# Mutating an antibody Fv against a bacterial CENP-V/GFA domain-containing protein

The target, a bacterial CENP-V/GFA domain-containing protein: MNVKYSGQCLCGEISYSVDIEPMFTGNCHCKDCQRSSGSAFIPAMIFPEKNVAVSGEVKYFESQADSGHMHKRGFCPNCGSQLFARFSNMPGVLGIKAGTLDDSSNYVPKLDFHVGSAAPWDFMNPDLPKKKGSAQS

The starting Fv, numbered sequentially along each chain: VH: QVQLVQSGAEVKKPGSSVKVSCKASGYIFGVPFIHWVRQAPGQGLEWMGVILIVFGSADYNQRFKGRVTITADESTSTAYMELSSLRSEDTAVYYCAREDPDEVALAYWGQGTLVTVSS VL: DIVMTQTPLSLSVTPGQPASISCRSSRSLVQIDGDSLLHWYLQKPGQSPQLLIYKASNRFIGVPDRFSGSGSGTDFTLKISRVEAEDVGVYYCSQSRTLPVTFGQGTKLEIK

Folding the sequences together gives this model.
Amino acid sequence: MNVKYSGQCLCGEISYSVDIEPMFTGNCHCKDCQRSSGSAFIPAMIFPEKNVAVSGEVKYFESQADSGHMHKRGFCPNCGSQLFARFSNMPGVLGIKAGTLDDSSNYVPKLDFHVGSAAPWDFMNPDLPKKKGSAQS
Amino acid sequence: QVQLVQSGAEVKKPGSSVKVSCKASGYIFGVPFIHWVRQAPGQGLEWMGVILIVFGSADYNQRFKGRVTITADESTSTAYMELSSLRSEDTAVYYCAREDPDEVALAYWGQGTLVTVSS
Amino acid sequence: DIVMTQTPLSLSVTPGQPASISCRSSRSLVQIDGDSLLHWYLQKPGQSPQLLIYKASNRFIGVPDRFSGSGSGTDFTLKISRVEAEDVGVYYCSQSRTLPVTFGQGTKLEIK
């Protein structure tokens, strides 16, 4: 078993390990990501769920995305750290918030998306491609 | 009823390219991965690659290194596989198949597209 | 790449008798959470492959209960308790643990 990435919540009660490179990486600047994180954006890594092992009890908050699909945000009920995302339009796919990585240098974003919703104080790397809406817009 | 309907058979010359389509019909909502698998006459199954449709992100079998391009158009529920620099050894039936999250397996297959490469 | 080795490569069976097909992988197929990502497919003559067994031992919907799968890690077996005429075709094991997805060479089952 070849662990490539690991991470945890603030209190350490939830941890994860991953044995594959992500299928997608990007920074999501949408309003839901701003509100749920209390931050300018969510640094997202997308993996097949079969390649991620999770330890600890994750609680999920479900909301409807602008697209009409359901979005579940996984967090630690003890410390509040947001770690995961699940999507009704991508069953079997798990999003991991890169701020929870044990080694933050493992996150290499490929683009910024939903930048049309970005806060005016959201400073972005100008060398990353920008998408006003979704990653494929 | 989930169906994957592929484009029709093709006859190609060596050195040319082929693009096979795979259109989902029926209920395919929420299917993230489409795979491509080929089968030469009288031979076994050979995996070519996979695409994560919502993000357009693909991974390829390195055996095909640079000759295979897999794309998708989410608005039409269609995946495409393009194979370039065709050789006679590329004569095969090309299948698309849907990976279902519960099974983590290729649960539904297209009907296959015969591609014949001859001079 | 994970190499999948099937035995036998050909099998001739009298109707009503059992059949057994073995599959061995060059590396463990256990995913991080414990399941073995080994699957069995049947390709009937002139047809696309169809899923029979997923994750070593689970029958896919609509598959008769005379089909069963067993094993974990690197050694797996598909059993047919009573072979019927409709079971003719080529059986493939496959792993989805690691890309590239790989298949065994296939086992051709014929009625004697």

Every structure and outcome below came from a computer prediction, not from a laboratory measurement.

## Heavy-chain S57Y

With heavy-chain S57Y, the Fv was predicted to bind more weakly than the starting design, which served as the first reference. Ser57, in CDR-H2, had rested against target Met23 and hydrogen-bonded to its backbone. The tyrosine candidate could not be placed reliably on the target. A large ring probably could not reproduce the close approach of serine's hydroxyl.

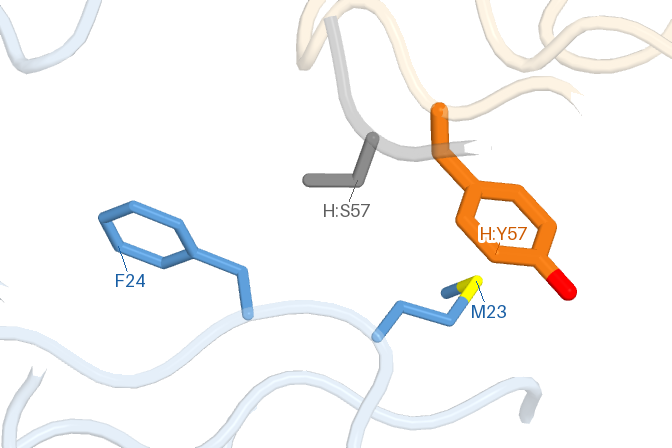
Heavy-chain S57Y near target Met23 and Phe24, with the old side chain in gray, the new one in orange and target residues in blue. Here and below, any dashes link polar atoms that lie close in one sampled model; the text counts only contacts that most of the models share.

## Heavy-chain V54L + S57R

Computed binding went down sharply with heavy-chain V54L + S57R. In the reference CDR-H2, Val54 touched target Met90 and used its backbone to hydrogen-bond with target Gln136, while Ser57 held target Met23. Both replacements were longer and may have crowded the loop, but the modelled complex was too uncertain to show this, and neither mutation could be blamed alone.

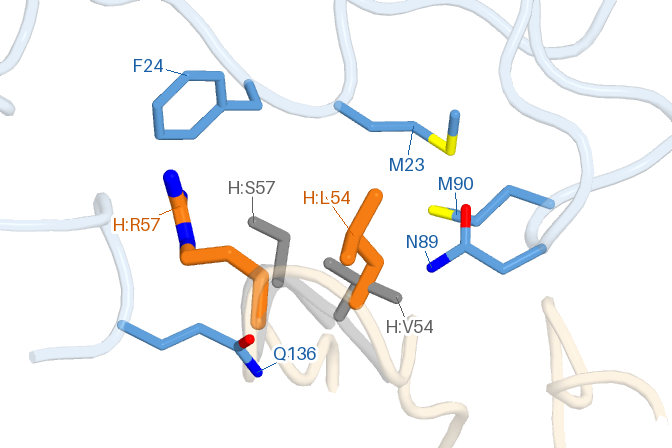
Heavy-chain V54L + S57R with target Met23, Phe24, Asn89, Met90 and Gln136.

## Heavy-chain P32T + light-chain I32V

The candidate carrying heavy-chain P32T + light-chain I32V was predicted to bind much more tightly and became the reference. In CDR-H1, Pro32 had leaned on target Val93. Thr32 instead met target Met90 and Pro91 and hydrogen-bonded to the Pro91 backbone, something proline had no donor for. In CDR-L1, the smaller Val32 kept isoleucine's contact with target Ala53 and also touched target Met1. The new hydrogen bond was a plausible contributor, although the mutations were never tested separately.

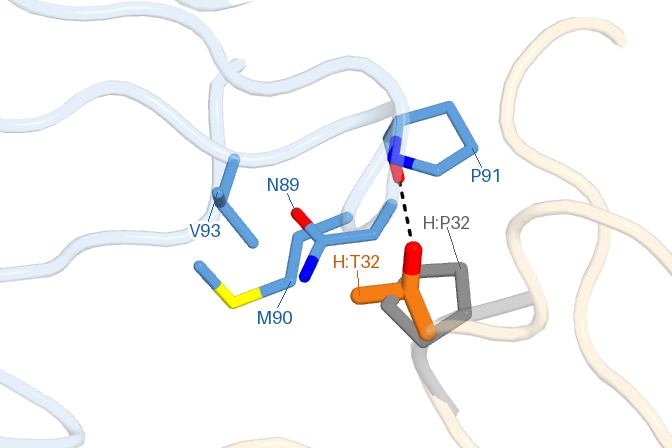
Heavy-chain P32T with target Asn89, Met90, Pro91 and Val93.

## Heavy-chain G30S

Computed binding went up with heavy-chain G30S, which was carried forward. Gly30, in CDR-H1, had only grazed target Ser88, Asn89 and Pro91, whereas Ser30 settled against Asn89. A small polar side chain seemed to suit this polar stretch of target loop. Elsewhere, heavy-chain Ser57 renewed its packing against target Met23, and heavy-chain Thr32 lost its packing against target Pro91.

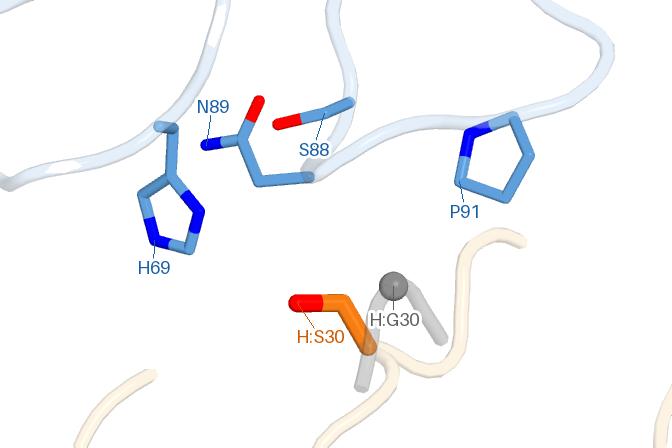
Heavy-chain G30S with target His69, Ser88, Asn89 and Pro91.

## Heavy-chain I51Y

The heavy-chain I51Y candidate was predicted to bind far worse than the updated reference. Ile51, in CDR-H2, had made only glancing contact with target Met23, and the mutant gave no dependable complex, so contacts did not explain the loss. Isoleucine may have supported the loop from within.

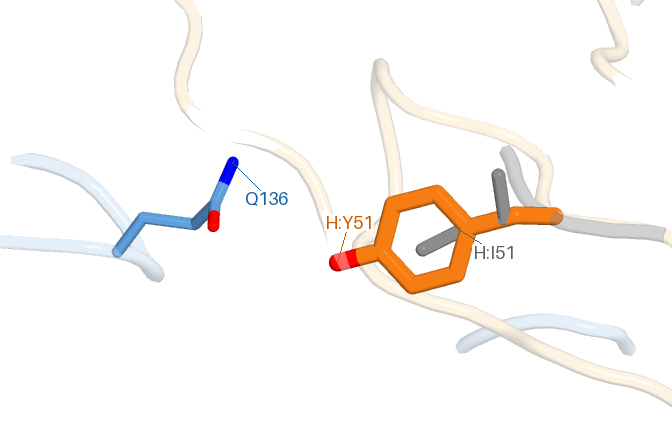
Heavy-chain I51Y laid onto the reference pose, with target Gln136.

## Heavy-chain S57M

Heavy-chain S57M sent computed binding steeply down. Methionine was flexible, but it was longer than serine and lacked a hydroxyl for the bond to the target Met23 backbone. Either difference could have mattered, since the candidate's position on the target remained unresolved.

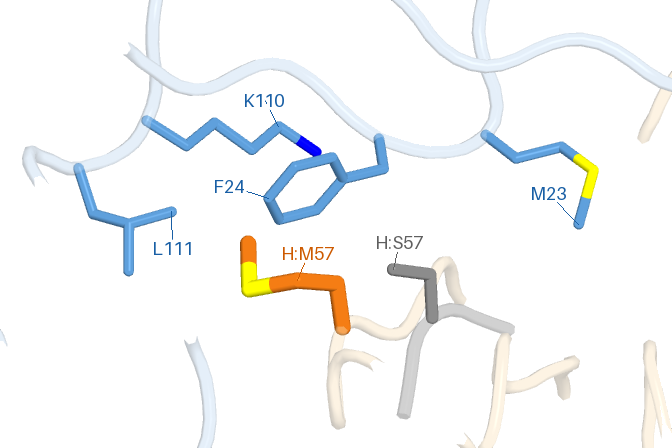
Heavy-chain S57M with target Met23, Phe24, Lys110 and Leu111.

## Heavy-chain S57L

With heavy-chain S57L, the Fv was predicted to bind much more weakly. Leucine might have seemed a good partner for the greasy side chain of target Met23, yet no trustworthy arrangement emerged. As with tyrosine and methionine, the likely need was for a small residue able to bond to the target's backbone.

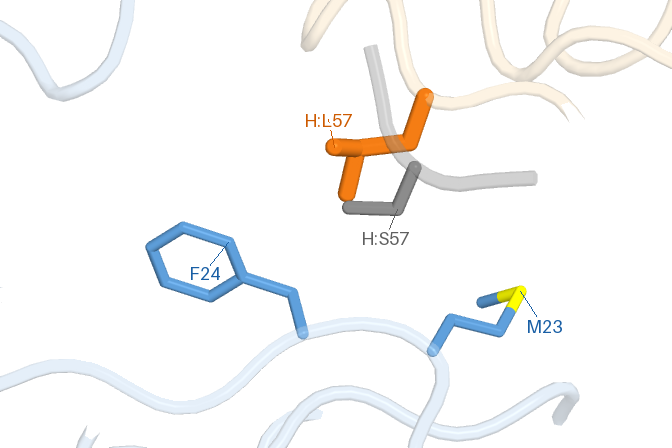
Heavy-chain S57L with target Met23 and Phe24.

## Heavy-chain I53N + V54L

Heavy-chain I53N + V54L gave a candidate predicted to bind far worse. Both original CDR-H2 residues had hydrogen-bonded through their backbones to target Gln136, and Val54 also lay against target Met90. Backbone bonds depend on loop shape, which either mutation might have altered. The new contacts could not be established.

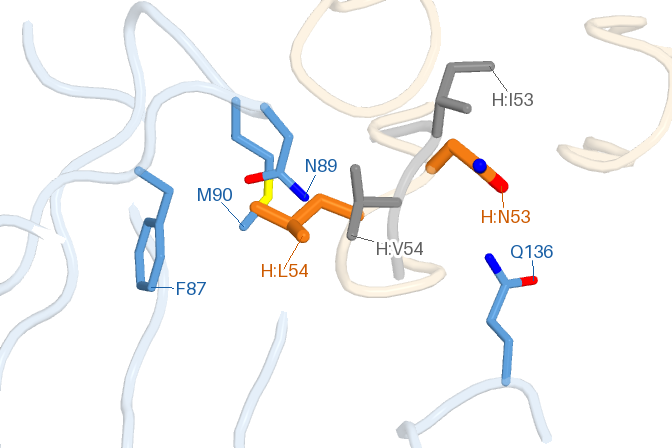
Heavy-chain I53N + V54L laid onto the reference pose, with target Phe87, Asn89, Met90 and Gln136.

## Heavy-chain S30L + S57E

Computed binding fell a long way with heavy-chain S30L + S57E. The pair removed the serines that met target Asn89 and Met23, putting a hydrophobic group at the first site and a longer, charged one at the second. The prediction settled on no clear binding mode, and the cost could not be divided between the mutations.

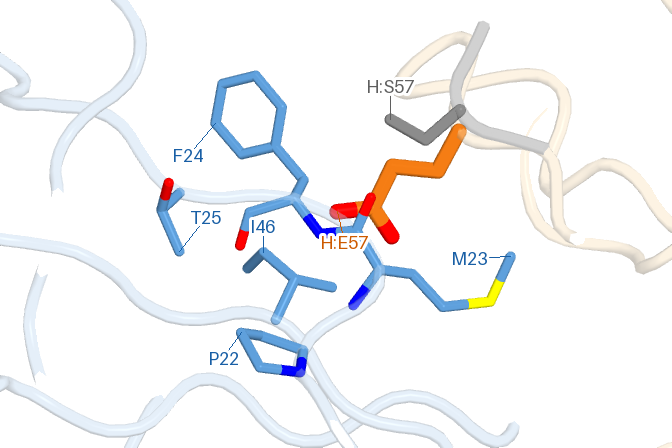
Heavy-chain S57E laid onto the reference pose, with target Pro22, Met23, Phe24, Thr25 and Ile46.

## Heavy-chain L52M + D59Y

The Fv with heavy-chain L52M + D59Y was predicted to bind much more weakly. In CDR-H2, Leu52 had pressed against target Met23, which Asp59 scarcely reached. Met52 kept that contact and added target Ile46, while Tyr59 lay against target Ile20 and Met23 and hydrogen-bonded to the backbones of target Glu21 and Met23. However, heavy-chain Ile53 lost its backbone bond to target Gln136. The added contacts may have come at the price of a displaced loop.

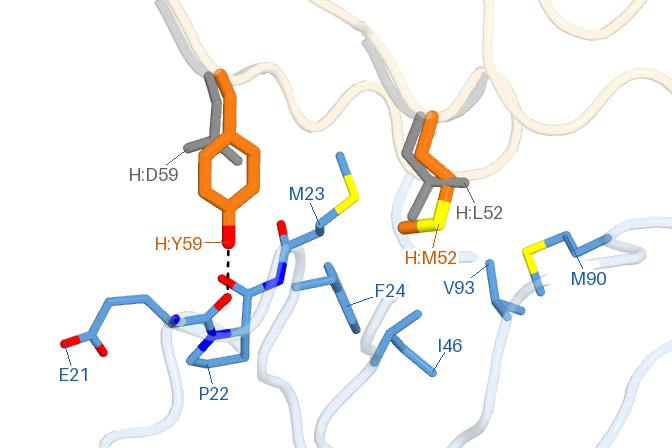
Heavy-chain L52M + D59Y with target Glu21, Pro22, Met23, Phe24, Ile46, Met90 and Val93.

## Heavy-chain F33L

Heavy-chain F33L brought computed binding down greatly. The Phe33 ring in CDR-H1 had spanned a hydrophobic patch formed by target Met23, Pro48 and Val93. Leu33 reached only Met23, apparently being too small to cover the patch, and heavy-chain Ser57 stopped packing against that same target residue.

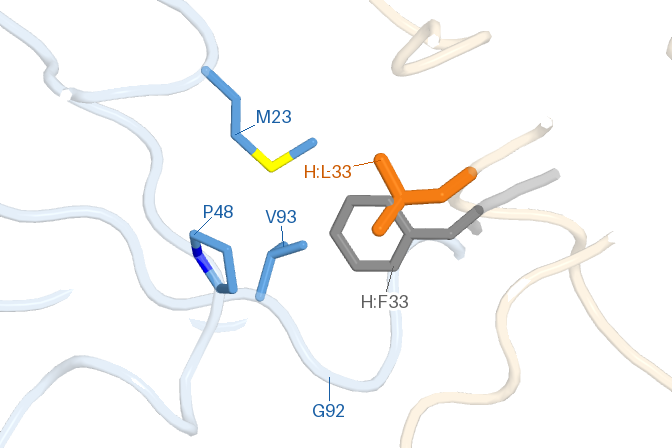
Heavy-chain F33L with target Met23, Pro48, Gly92 and Val93.

## Heavy-chain F33Y

The heavy-chain F33Y candidate was also predicted to bind far worse. Tyrosine retained the ring that had covered target Met23, Pro48 and Val93, but the complex could not be modelled with confidence. Its added hydroxyl may have found neither room nor a polar partner there.

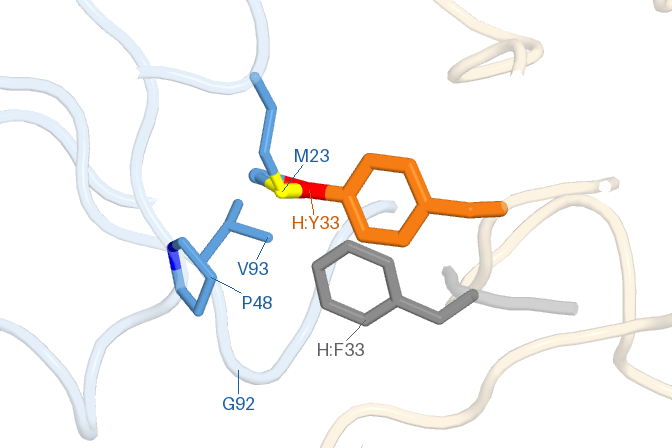
Heavy-chain F33Y with target Met23, Pro48, Gly92 and Val93.

## Heavy-chain V104W

With heavy-chain V104W, the Fv was predicted to bind far better, and this candidate became the reference. Val104, in CDR-H3, had touched only target Lys50. Trp104 extended across target Pro48, Glu49, Lys50 and Gly92, and heavy-chain Pro101 also gained contact with target Gly92. The broad indole probably filled space between the target's short helix and a neighbouring loop. Heavy-chain Ser57 lost its packing against target Met23 but kept the hydrogen bond.

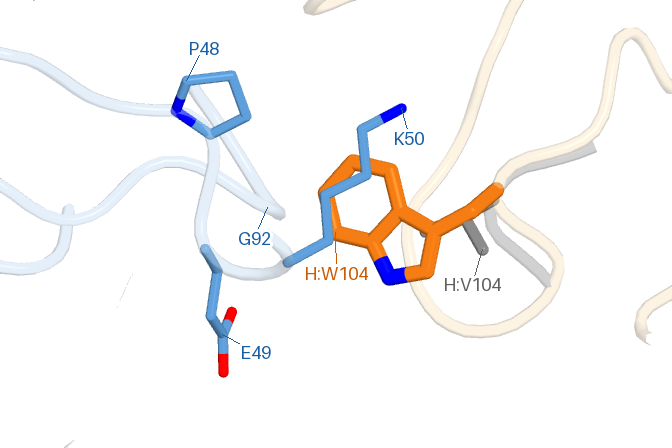
Heavy-chain V104W with target Pro48, Glu49, Lys50 and Gly92.

## Heavy-chain P101L + W104L

Computed binding dropped steeply with heavy-chain P101L + W104L. Pro101 had sat against target Pro91 and Gly92, beside the surface covered by Trp104, and the leucine candidate had no reliable placement. Losing proline's rigidity, tryptophan's breadth or both could have been responsible.

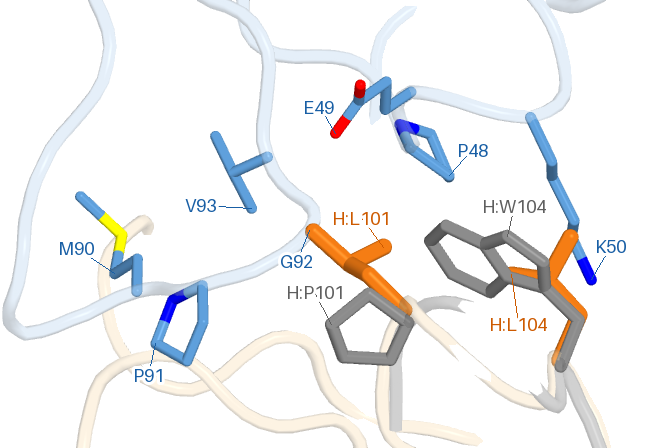
Heavy-chain P101L + W104L laid onto the reference pose, with target Pro48, Glu49, Lys50 and Met90 through Val93.

## Heavy-chain G56N

Heavy-chain G56N left computed binding essentially unchanged and was not kept. Gly56, in CDR-H2, had just brushed target Gln136, and Asn56 made fuller contact with it. Touching a flexible polar side chain without forming a new hydrogen bond may have been worth little.

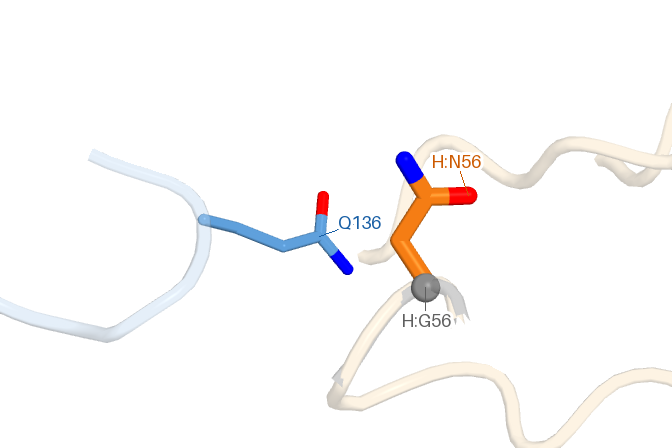
Heavy-chain G56N with target Gln136.

## Heavy-chain I51F

The heavy-chain I51F candidate was predicted to bind much more weakly. Ile51 had hardly reached target Met23, and Phe51 made no consistent target contact. Further away, light-chain Arg97 gained a backbone hydrogen bond with target Asn51, but heavy-chain Ser30 lost its bond to the target Ser88 backbone and its packing against target Asn89 and Pro91. Together with I51Y, this suggested that an aromatic ring here disturbed the surrounding loops.

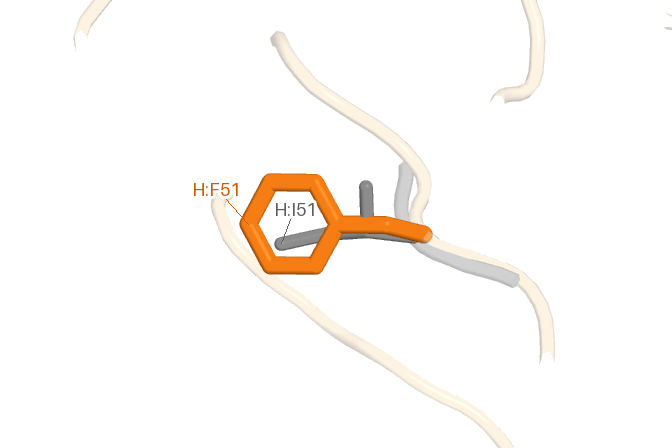
Heavy-chain I51F, with no target residue near enough to be drawn.

## The final design and what the predictions favored

The best design combined heavy-chain G30S + P32T + V104W with light-chain I32V. It was predicted to bind much more tightly than the starting Fv, through a confidently modelled interface.

Its sequence: VH: QVQLVQSGAEVKKPGSSVKVSCKASGYIFSVTFIHWVRQAPGQGLEWMGVILIVFGSADYNQRFKGRVTITADESTSTAYMELSSLRSEDTAVYYCAREDPDEWALAYWGQGTLVTVSS VL: DIVMTQTPLSLSVTPGQPASISCRSSRSLVQVDGDSLLHWYLQKPGQSPQLLIYKASNRFIGVPDRFSGSGSGTDFTLKISRVEAEDVGVYYCSQSRTLPVTFGQGTKLEIK

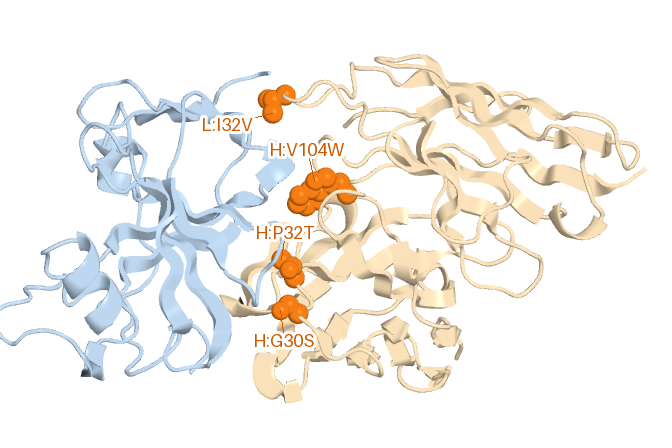
The final complex, with the target in pale blue, the Fv in pale orange and the mutated side chains as orange spheres.

The predictions favored well-fitted aromatic side chains around target Pro48: tryptophan at heavy-chain 104, and phenylalanine rather than leucine or tyrosine at heavy-chain 33. They also favored small hydroxyl-bearing residues beside the target's backbone, with heavy-chain Ser30, Thr32 and Ser57 bonding to target Ser88, Pro91 and Met23, respectively. Thr32 was introduced only together with light-chain Val32, so their shares remained unknown.

Hydrophobic heavy-chain Leu52, Val54, Phe55 and Pro101 supplied further packing, and the CDR-H2 backbone held target Gln136. Salt bridges, never tested by mutation, joined heavy-chain Glu99 to target Lys50 and light-chain Arg97 to target Asp19.

The predictions disfavored larger residues at heavy-chain 57, aromatic rings at heavy-chain 51, and every paired mutation involving CDR-H2 or CDR-H3. Added bulk appeared to pay where it covered more of the target while leaving the existing hydrogen bonds intact.